User: The target is a DUF4333 domain-containing protein from Mycobacteriaceae, possibly just one domain of it, and the binder is an antibody Fv.

Target sequence: MMRVRVGAAVLMGLVALSPAACSSKTTVKSDDAAKQVVKLVSDQNKFTPTDVKCPSDVEATKGAQFDCHFTGPRKVQYVAHMKIVKVDGERITCDIKVEKAP

Starting Fv: VH: EVQLVQSGAEVKKPGASVKVSCKASGYTLIDYAIHWVRQAPGQGLEWIGGISLKLELPFYRRKFQGRVTMTADTSTSTVYMELSSLRSEDTAVYYCARTLDDDYIFAYWGQGTLVTVSS VL: DVQVTQSPSSLSASVGDRVTITCRSSESLEDDDRPSGLSWYLHKPGKAPQLLIYEASTLQSGVPDRFSGSGSGTDFTLTISSLQPEDFATYYCQQYFFTPPTFGQGTKVEIK

Predicted complex (target, then binder):
């Protein structure tokens, strides 16, 4: 279950949560998720992605999964598979797994 | 049978660089990351970083990020770690290791390479 | 970074003794979806480290069954049920639930 196929590294990160104003559901802000992907990648690489795109309507609940896309070195396209593993008040802990995009 | 064979011991002066090789055999090189772990005299084990050939990305521990470069040559099934701006505290045995899967479980290890940095 | 701390730092034992080493993590190394992200290694001077246990309790292939691991969350134990002459070594725990992976300070098991 937890072991995914070859070619990925498991990365852990924190995403700051901001509640949606008009909904009974709290969602992950795509800009905040993108910033966490940038931080995680740049903390481990001499590379800072500038074009990270994450979906906007992700419910901030344990088990939620979503994909962010970015361009890496040598213009290689990557996907960061995000999974919310813990929601603790205003703090979200995400599991991040990076693969090359198709 | 998985084997990782490393290059021989190196003696370097402070400020120099060292490049250690790790030749892999017994498996498909691209399927697993190769990591580097070191042990200074009288100290424990310290993870330096790794390289995923499938991702074409290295990933480094922050404290080394300005001084370490990890590369691979798929034609010779060899991974390299280069550490620059060497200091005396970089004296250590450097190990390459292959993961069990796409994780940080180090199932297979090279024999180690002693790098000595002395003035 | 997540710290793991071993105890004791060293111990003296005789062949045939039962040996217990503990590892404590500064953060929980589990959640509902993943097994505990903790491994144990044996290391002898002049040799490569050897993986003994991963996922807290899973024995690596080729490792004798006198080695066992237990624990969850923040507290983990390596047990050697009957110490053999080849088991005198330094033992390390390593967490890999969070990046970067980090090792304990080691526990040296010496002949009494």
């Amino acid at each position: 279950m937890m072991r995914v196929r070859v070619g990925a590294a498991v990365l852990m990160g924190l995403v700051a949560l901001s509640p949606a104003a008009c909904s009974s559901k709290t969602t992950v802000k795509s800009d905040d998720a993108a910033k966490q992907v940038v931080k995680l990648v740049s903390d481990q690489n001499k590379f800072t992605p500038t074009d990270v795109k994450c979906p906007s309507d992700v419910e901030a609940t344990k088990g939620a999964q979503f994909d962010c896309h970015f361009t890496g070195p040598r213009k290689v396209q990557y996907v960061a598979h995000m999974k919310i593993v813990k929601v603790d008040g205003e703090r979200i802990t995400c599991d991040i797994k990076v693969e090359k995009a198709p | 049978e998985v084997q990782l064979v490393q290059s021989g011991a190196e003696v370097k002066k402070p400020g120099a660089s060292v490049k250690v090789s790790c030749k892999a055999s017994g498996y498909t090189l691209i399927d697993y990351a190769i990591h580097w772990v070191r042990q200074a005299p009288g100290q424990g084990l310290e993870w330096i970083g790794g390289i995923s050939l499938k991702l074409e990305l290295p990933f480094y521990r922050r404290k080394f990020q300005g001084r370490v470069t990890m590369t691979a040559d798929t034609s010779t099934s060899t991974v390299y770690m280069e550490l620059s701006s060497l200091r005396s505290e970089d004296t250590a045995v450097y190990y390459c290791a292959r993961t069990l899967d796409d994780d940080y479980i180090f199932a297979y290890w090279g024999q180690g390479t002693l790098v000595t940095v002395s003035s | 970074d997540v710290q793991v701390t071993q105890s004791p730092s060293s111990l003296s034992a005789s062949v045939g003794d039962r040996v217990t080493i503990t590892c404590r993590s500064s953060e929980s190394l589990e959640d509902d979806d993943r097994p505990s992200g903790l491994s144990w290694y044996l290391h002898k001077p002049g040799k490569a480290p050897q993986l003994l246990i991963y996922e807290a309790s899973t024995l690596q292939s080729g490792v004798p069954d006198r080695f066992s691991g237990s624990g969850s969350g923040t507290d983990f134990t390596l047990t050697i049920s009957s110490l053999q002459p080849e088991d005198f070594a330094t033992y390390y725990c390593q967490q890999y639930f969070f990046t970067p992976p980090t090792f304990g300070q080691g526990t040296k098991v010496e002949i009494k």

Where does the Fv sit?

Advisor: Its CDR-H2 and nearby framework lie against target Q44, N45, P73, R74 and Y78, while CDR-L1 forms salt bridges with K62, K83 and D95. H: and L: mark the binder's heavy and light chains, target residues have no prefix, and numbering is sequential along each chain. All structures and binding effects here are computed predictions, not experimental findings.

User: Call the best design so far the template. What does H:D101K do?

Advisor: The modelled interface improves, and this mutant becomes the template. The CDR-H3 aspartate only grazes R3 and V4, and the lysine has no steady contact. The benefit may be indirect: the pose shifts, L:E27 pairs with R3, and L:R34 rests against R5 despite their like charges.

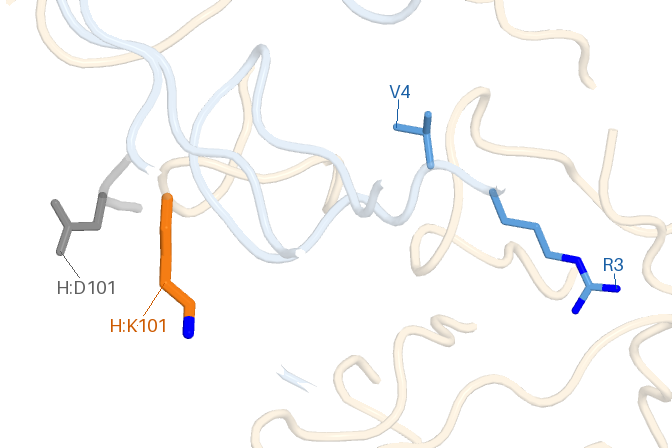
H:D101K near R3 and V4, with the old side chain gray, the new one orange and target residues blue. Dashes in these pictures mark polar contacts in a single prediction; the text counts only contacts that most of the models share.

User: And H:K54D, in CDR-H2?

Advisor: It is predicted to destabilize the complex. The lysine just brushes K100, whereas aspartate gains a salt bridge with R5 and a backbone hydrogen bond to K100. However, the pose shifts and the new light-chain contacts with R3 and R5 disappear, which may outweigh those gains.

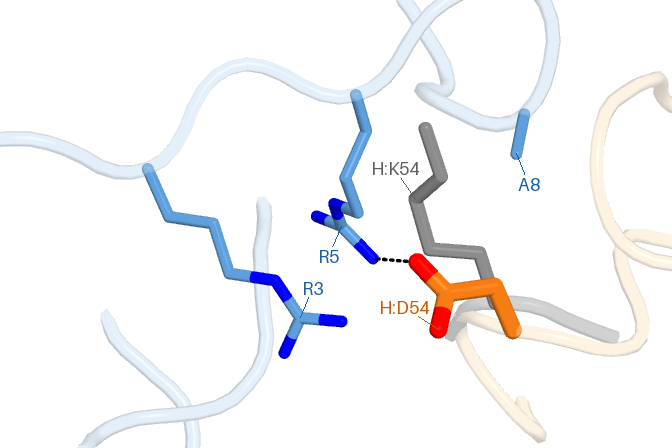
H:K54D with target R3, R5 and A8.

User: What about H:P58Y/H:Y104L?

Advisor: The modelled interface deteriorates. H:Y58 keeps proline's backbone bond to N45 and adds packing against K46. In CDR-H3, H:L104 touches V6 and V10 but lacks tyrosine's hydrogen bond to the V10 backbone. H:Q65 also loses its bonds to S42 and N45. Either mutation could be responsible.

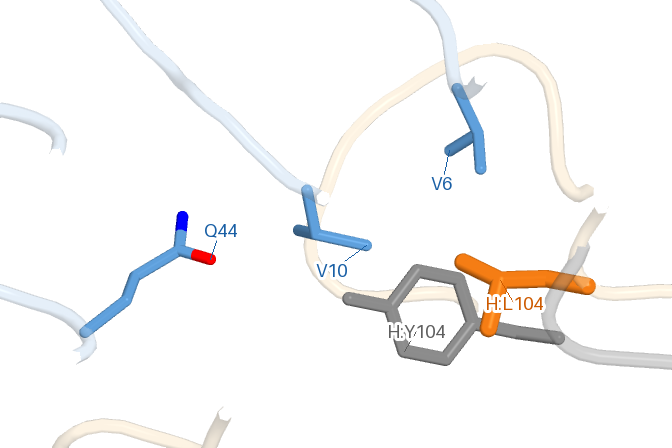
H:Y104L with target V6, V10 and Q44.

User: How does L:F98K fare?

Advisor: Predicted stability is about the same, so the template stays. The CDR-L3 phenylalanine lies against R3, while lysine finds no lasting partner. The L:E27 bridge to R3 also goes, perhaps offset by H:Y104 settling against V10.

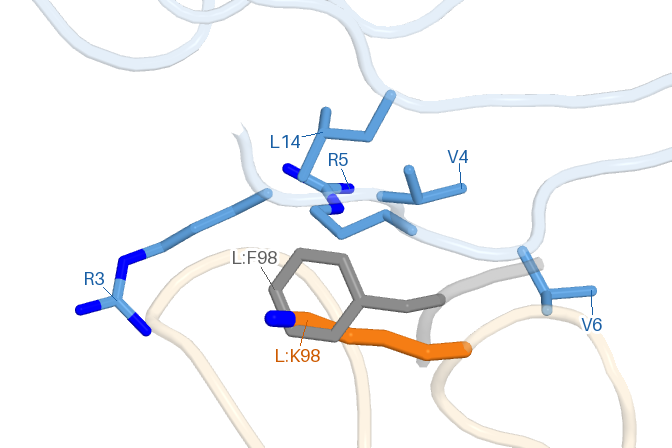
L:F98K with target R3, V4, R5 and V6.

User: What happens with H:L57I/H:Y104W?

Advisor: This pair is predicted to destabilize the complex severely. In the template, H:L57 nestles against P73 and Y78, and H:Y104 contacts V6 and V10. The mutant has no reliable pose to inspect. Altered branching or a larger ring might fit poorly, but their effects cannot be separated.

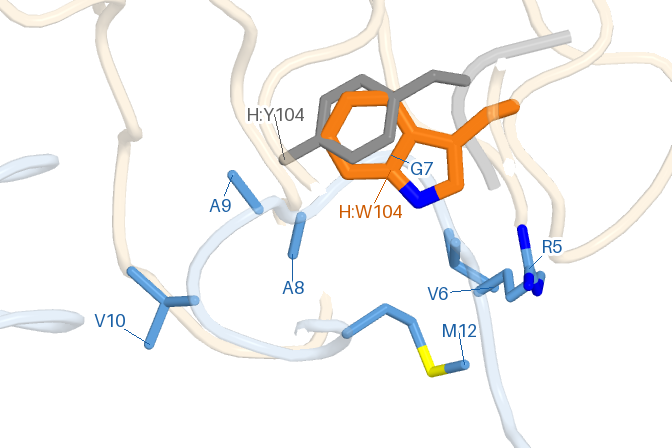
H:Y104W with target residues R5 through V10.

User: And H:A33S/H:L55D?

Advisor: The modelled interface deteriorates sharply, leaving the Fv's placement uncertain. H:A33 in CDR-H1 has no steady target contact, while H:L55 packs against V10 and E99 and bonds to Y78 through its backbone. A carboxylate there could be costly to bury beside E99, though this pair does not isolate it.

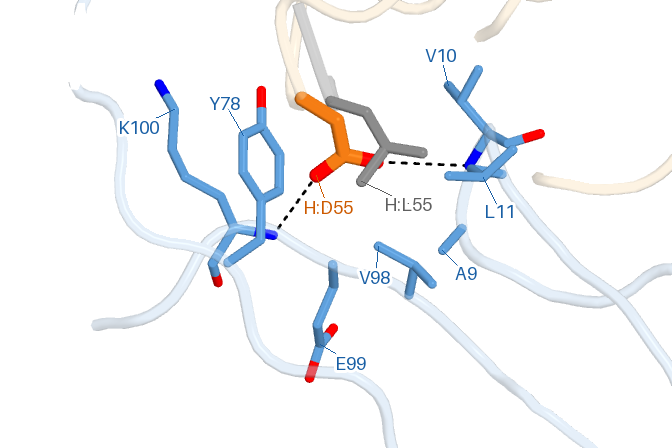
H:L55D with target V10, Y78 and E99.

User: What does H:D102N do in CDR-H3?

Advisor: It is predicted to destabilize the complex. The neutral amide sits more closely against A8 and A9, which aspartate only skims, but L:F97 loses its packing against R5. These contacts do not clearly explain the result.

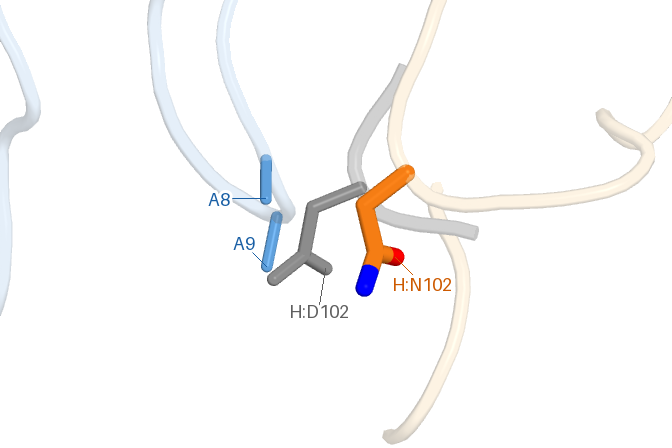
H:D102N with target A8 and A9.

User: How about H:L57N?

Advisor: The modelled interface deteriorates greatly, and no trustworthy pose emerges. Leucine offers a nonpolar surface to the rings of P73 and Y78, which polar asparagine probably cannot replace. Here the loss traces to a single position.

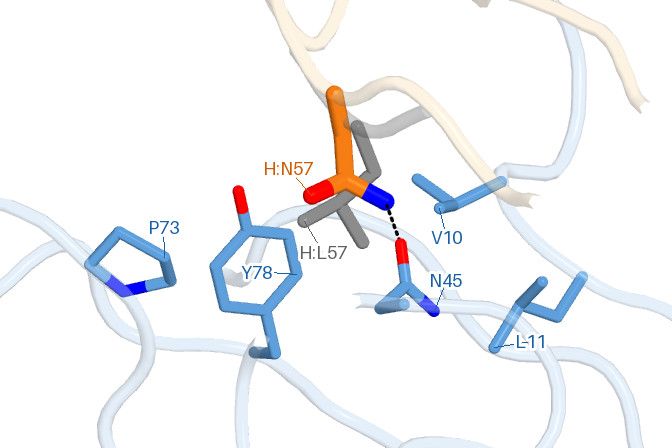
H:L57N with target N45, P73 and Y78.

User: What comes of H:K54R/L:D32T?

Advisor: The modelled interface is about as good as before, and neither mutation is kept. Arginine, like lysine, hardly reaches K100, and it also grazes A8. In CDR-L1, threonine replaces the salt bridge to K62 with a hydrogen bond. The pose shifts and sheds light-chain contacts with R3 and R5, so those seem dispensable here.

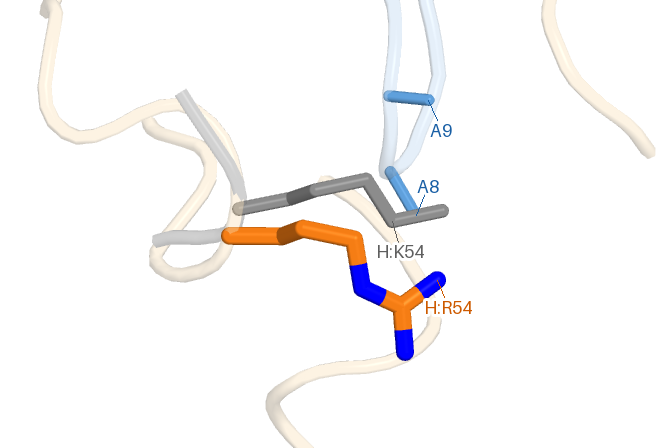
H:K54R with target A8 and A9.

User: And L:T99Y, in CDR-L3?

Advisor: Predicted stability hardly changes. Threonine's main-chain hydrogen bond with V4 gives way to tyrosine packing against Q44, apparently an even trade.

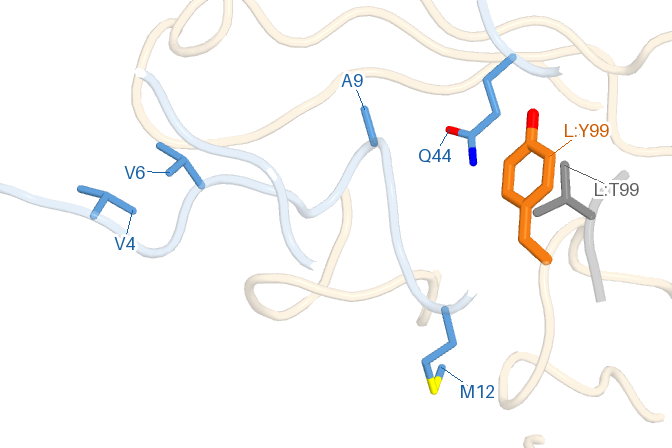
L:T99Y with target V4, M12 and Q44.

User: What about L:T99F?

Advisor: The modelled interface again holds level, so threonine stays. Phenylalanine makes the same exchange of V4 for Q44, suggesting that tyrosine's hydroxyl adds little. Elsewhere, H:L55 gains contact with A9 and L:F97 leaves R5.

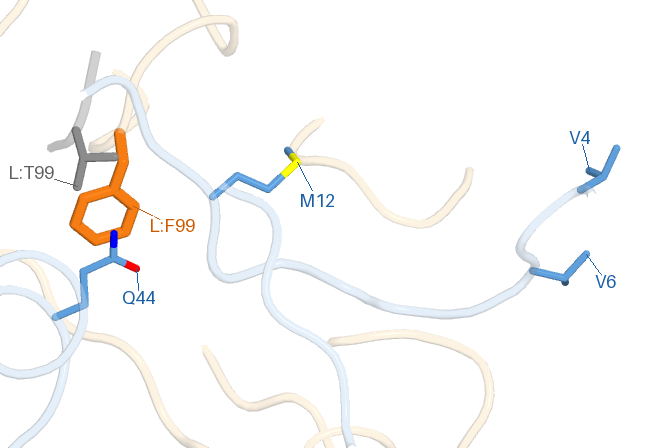
L:T99F with target V4, M12 and Q44.

User: How does L:F97L compare?

Advisor: It is predicted to be roughly neutral and is not carried forward. Leucine preserves phenylalanine's packing against R5 and adds a main-chain hydrogen bond with V6, so this CDR-L3 position does not appear to need a ring.

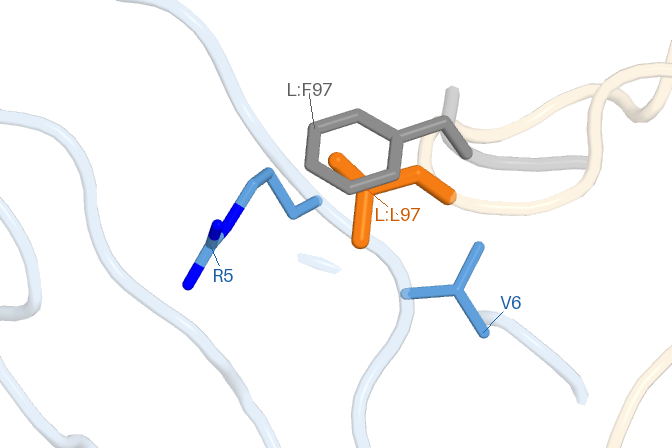
L:F97L with target R5 and V6.

User: What does L:D33Y do?

Advisor: It is predicted to stabilize the complex, giving a new template. The CDR-L1 aspartate scarcely reaches K83. Tyrosine lies against K62, K83 and V85 and hydrogen-bonds to the G63 backbone. Lysines have long hydrocarbon stems, so together with valine they plausibly make a good seat for a ring despite their charge. H:L55 and H:Y104 also gain packing against A9 and V10, respectively, while L:F97 leaves R5.

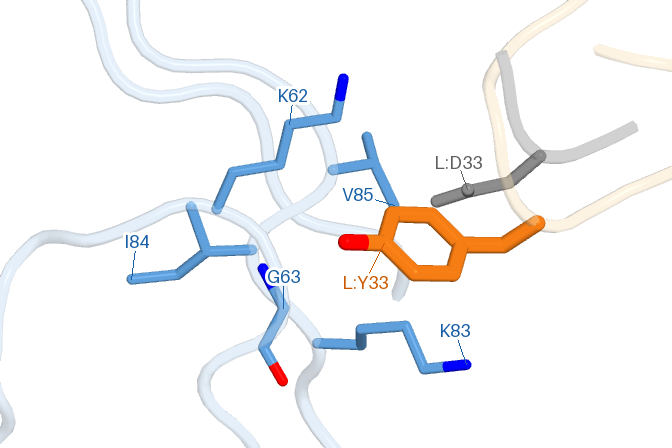
L:D33Y with target K62, G63, K83 and V85.

User: And H:L55F?

Advisor: The modelled interface deteriorates badly. Leucine fits among A8, A9, Y78 and E99, with a backbone bond to Y78, whereas the mutant cannot be placed with confidence. Both side chains are hydrophobic, so the larger, rigid ring is probably the wrong shape for this space.

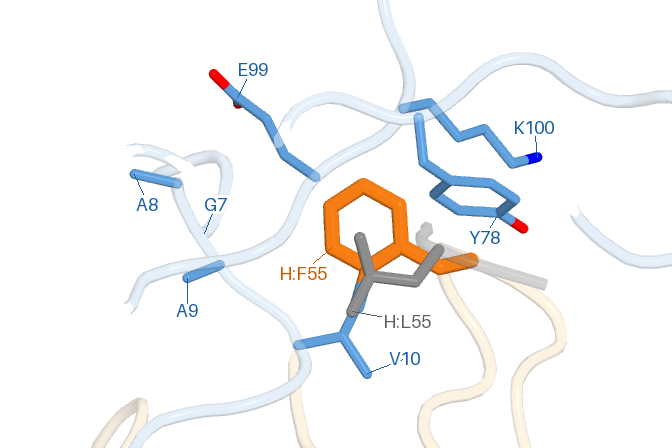
H:L55F with target A8, A9, Y78 and E99.

User: What happens with L:Y33Q?

Advisor: Glutamine is predicted to destabilize the complex. It still touches V85 and hydrogen-bonds to K83, but gives up tyrosine's packing against both lysines and its bond to G63. Heavy-chain contacts with A9 and V10 also go. This supports the idea that the patch prefers a broad ring.

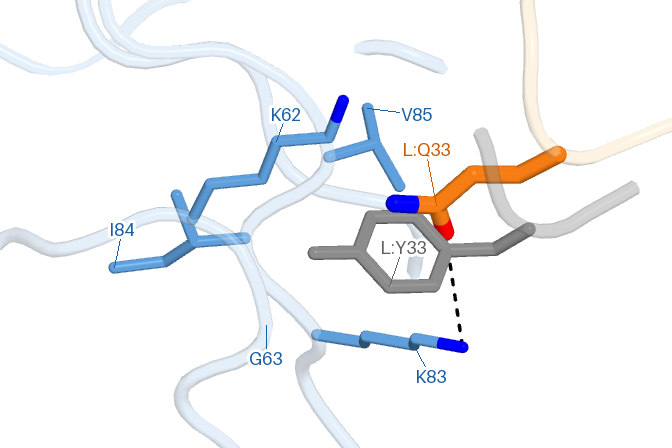
L:Y33Q with target K62, G63, K83 and V85.

User: How about H:D102Y?

Advisor: A large destabilization is predicted. Aspartate rests against G7 in this template, while tyrosine makes no steady contact. Framework residues H:V68 and H:T69 lose their hydrogen bonds to K46, and H:L55 leaves A9. Since asparagine also fares worse, the charge may matter, although no salt bridge in this template accounts for that.

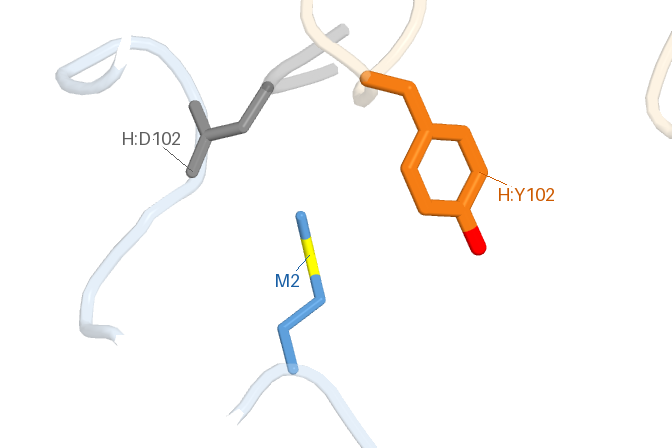
H:D102Y near target M2, with the old binder laid onto the new pose.

User: What about H:P58E/L:D31N?

Advisor: The modelled interface improves, and both mutations enter the template. H:E58 retains the backbone bond to N45 and adds a salt bridge with R74, which proline cannot make. L:N31 stays against V85 and hydrogen-bonds to D95, plausibly relieving repulsion between two aspartates. H:E56 and L:T99 gain bonds to Y78 and Q44, respectively, while H:Q65 loses its bond to N45. Neither mutation can take sole credit.

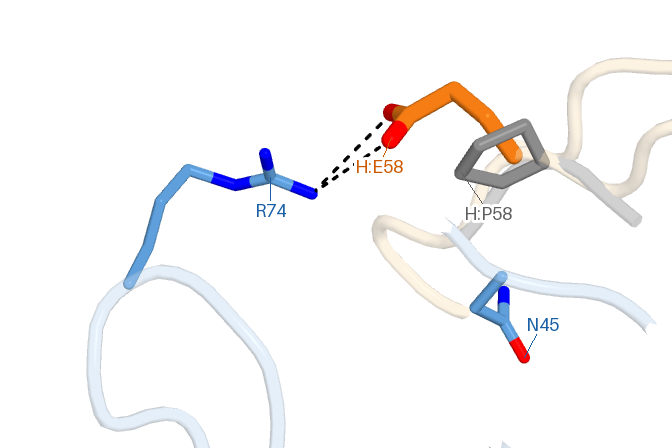
H:P58E with target N45 and R74.

User: Which design is best overall?

Advisor: It is H:D101K/H:P58E/L:D31N/L:D33Y, whose modelled interface is confidently placed and greatly improved over the start.

Its sequence: VH: EVQLVQSGAEVKKPGASVKVSCKASGYTLIDYAIHWVRQAPGQGLEWIGGISLKLELEFYRRKFQGRVTMTADTSTSTVYMELSSLRSEDTAVYYCARTLKDDYIFAYWGQGTLVTVSS VL: DVQVTQSPSSLSASVGDRVTITCRSSESLENDYRPSGLSWYLHKPGKAPQLLIYEASTLQSGVPDRFSGSGSGTDFTLTISSLQPEDFATYYCQQYFFTPPTFGQGTKVEIK

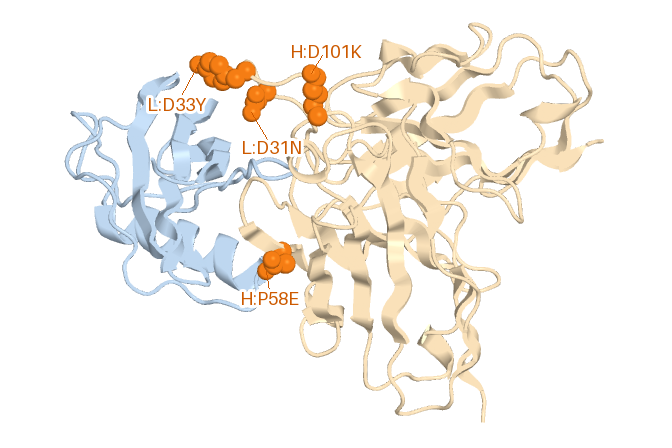
The whole final complex, with the target pale blue, the binder pale orange and side chains that differ from the start as orange spheres.

User: What does this target want from a binder?

Advisor: The predictions favor two main contact regions. In CDR-H2, they favor leucine at H:L55, beside Y78 and E99, and at H:L57, against P73 and Y78. Acidic H:E56 and H:E58 pair with K100 and R74, and backbone hydrogen bonds run along this stretch. The framework extends it, with H:Y60 bonding to Q44, H:R62 pairing with D43, and H:V68 and H:T69 holding K46.

In CDR-L1, they favor aromatic L:Y33 across K62, K83 and V85. It is flanked by L:D32 pairing with K62, and by neutral L:N31 and basic L:R34 facing D95. In CDR-H3, lysine is preferred to aspartate at H:K101, apparently indirectly, while CDR-L3 tolerates the mutations tried without benefiting.

The predictions disfavor a bulky ring at H:L55, a polar side chain at H:L57, an acid at H:K54, asparagine or tyrosine in place of H:D102, and smaller polar residues at L:Y33. Replacing H:Y104 or putting a charge at H:L55 also looks risky, though that evidence comes only from double mutants.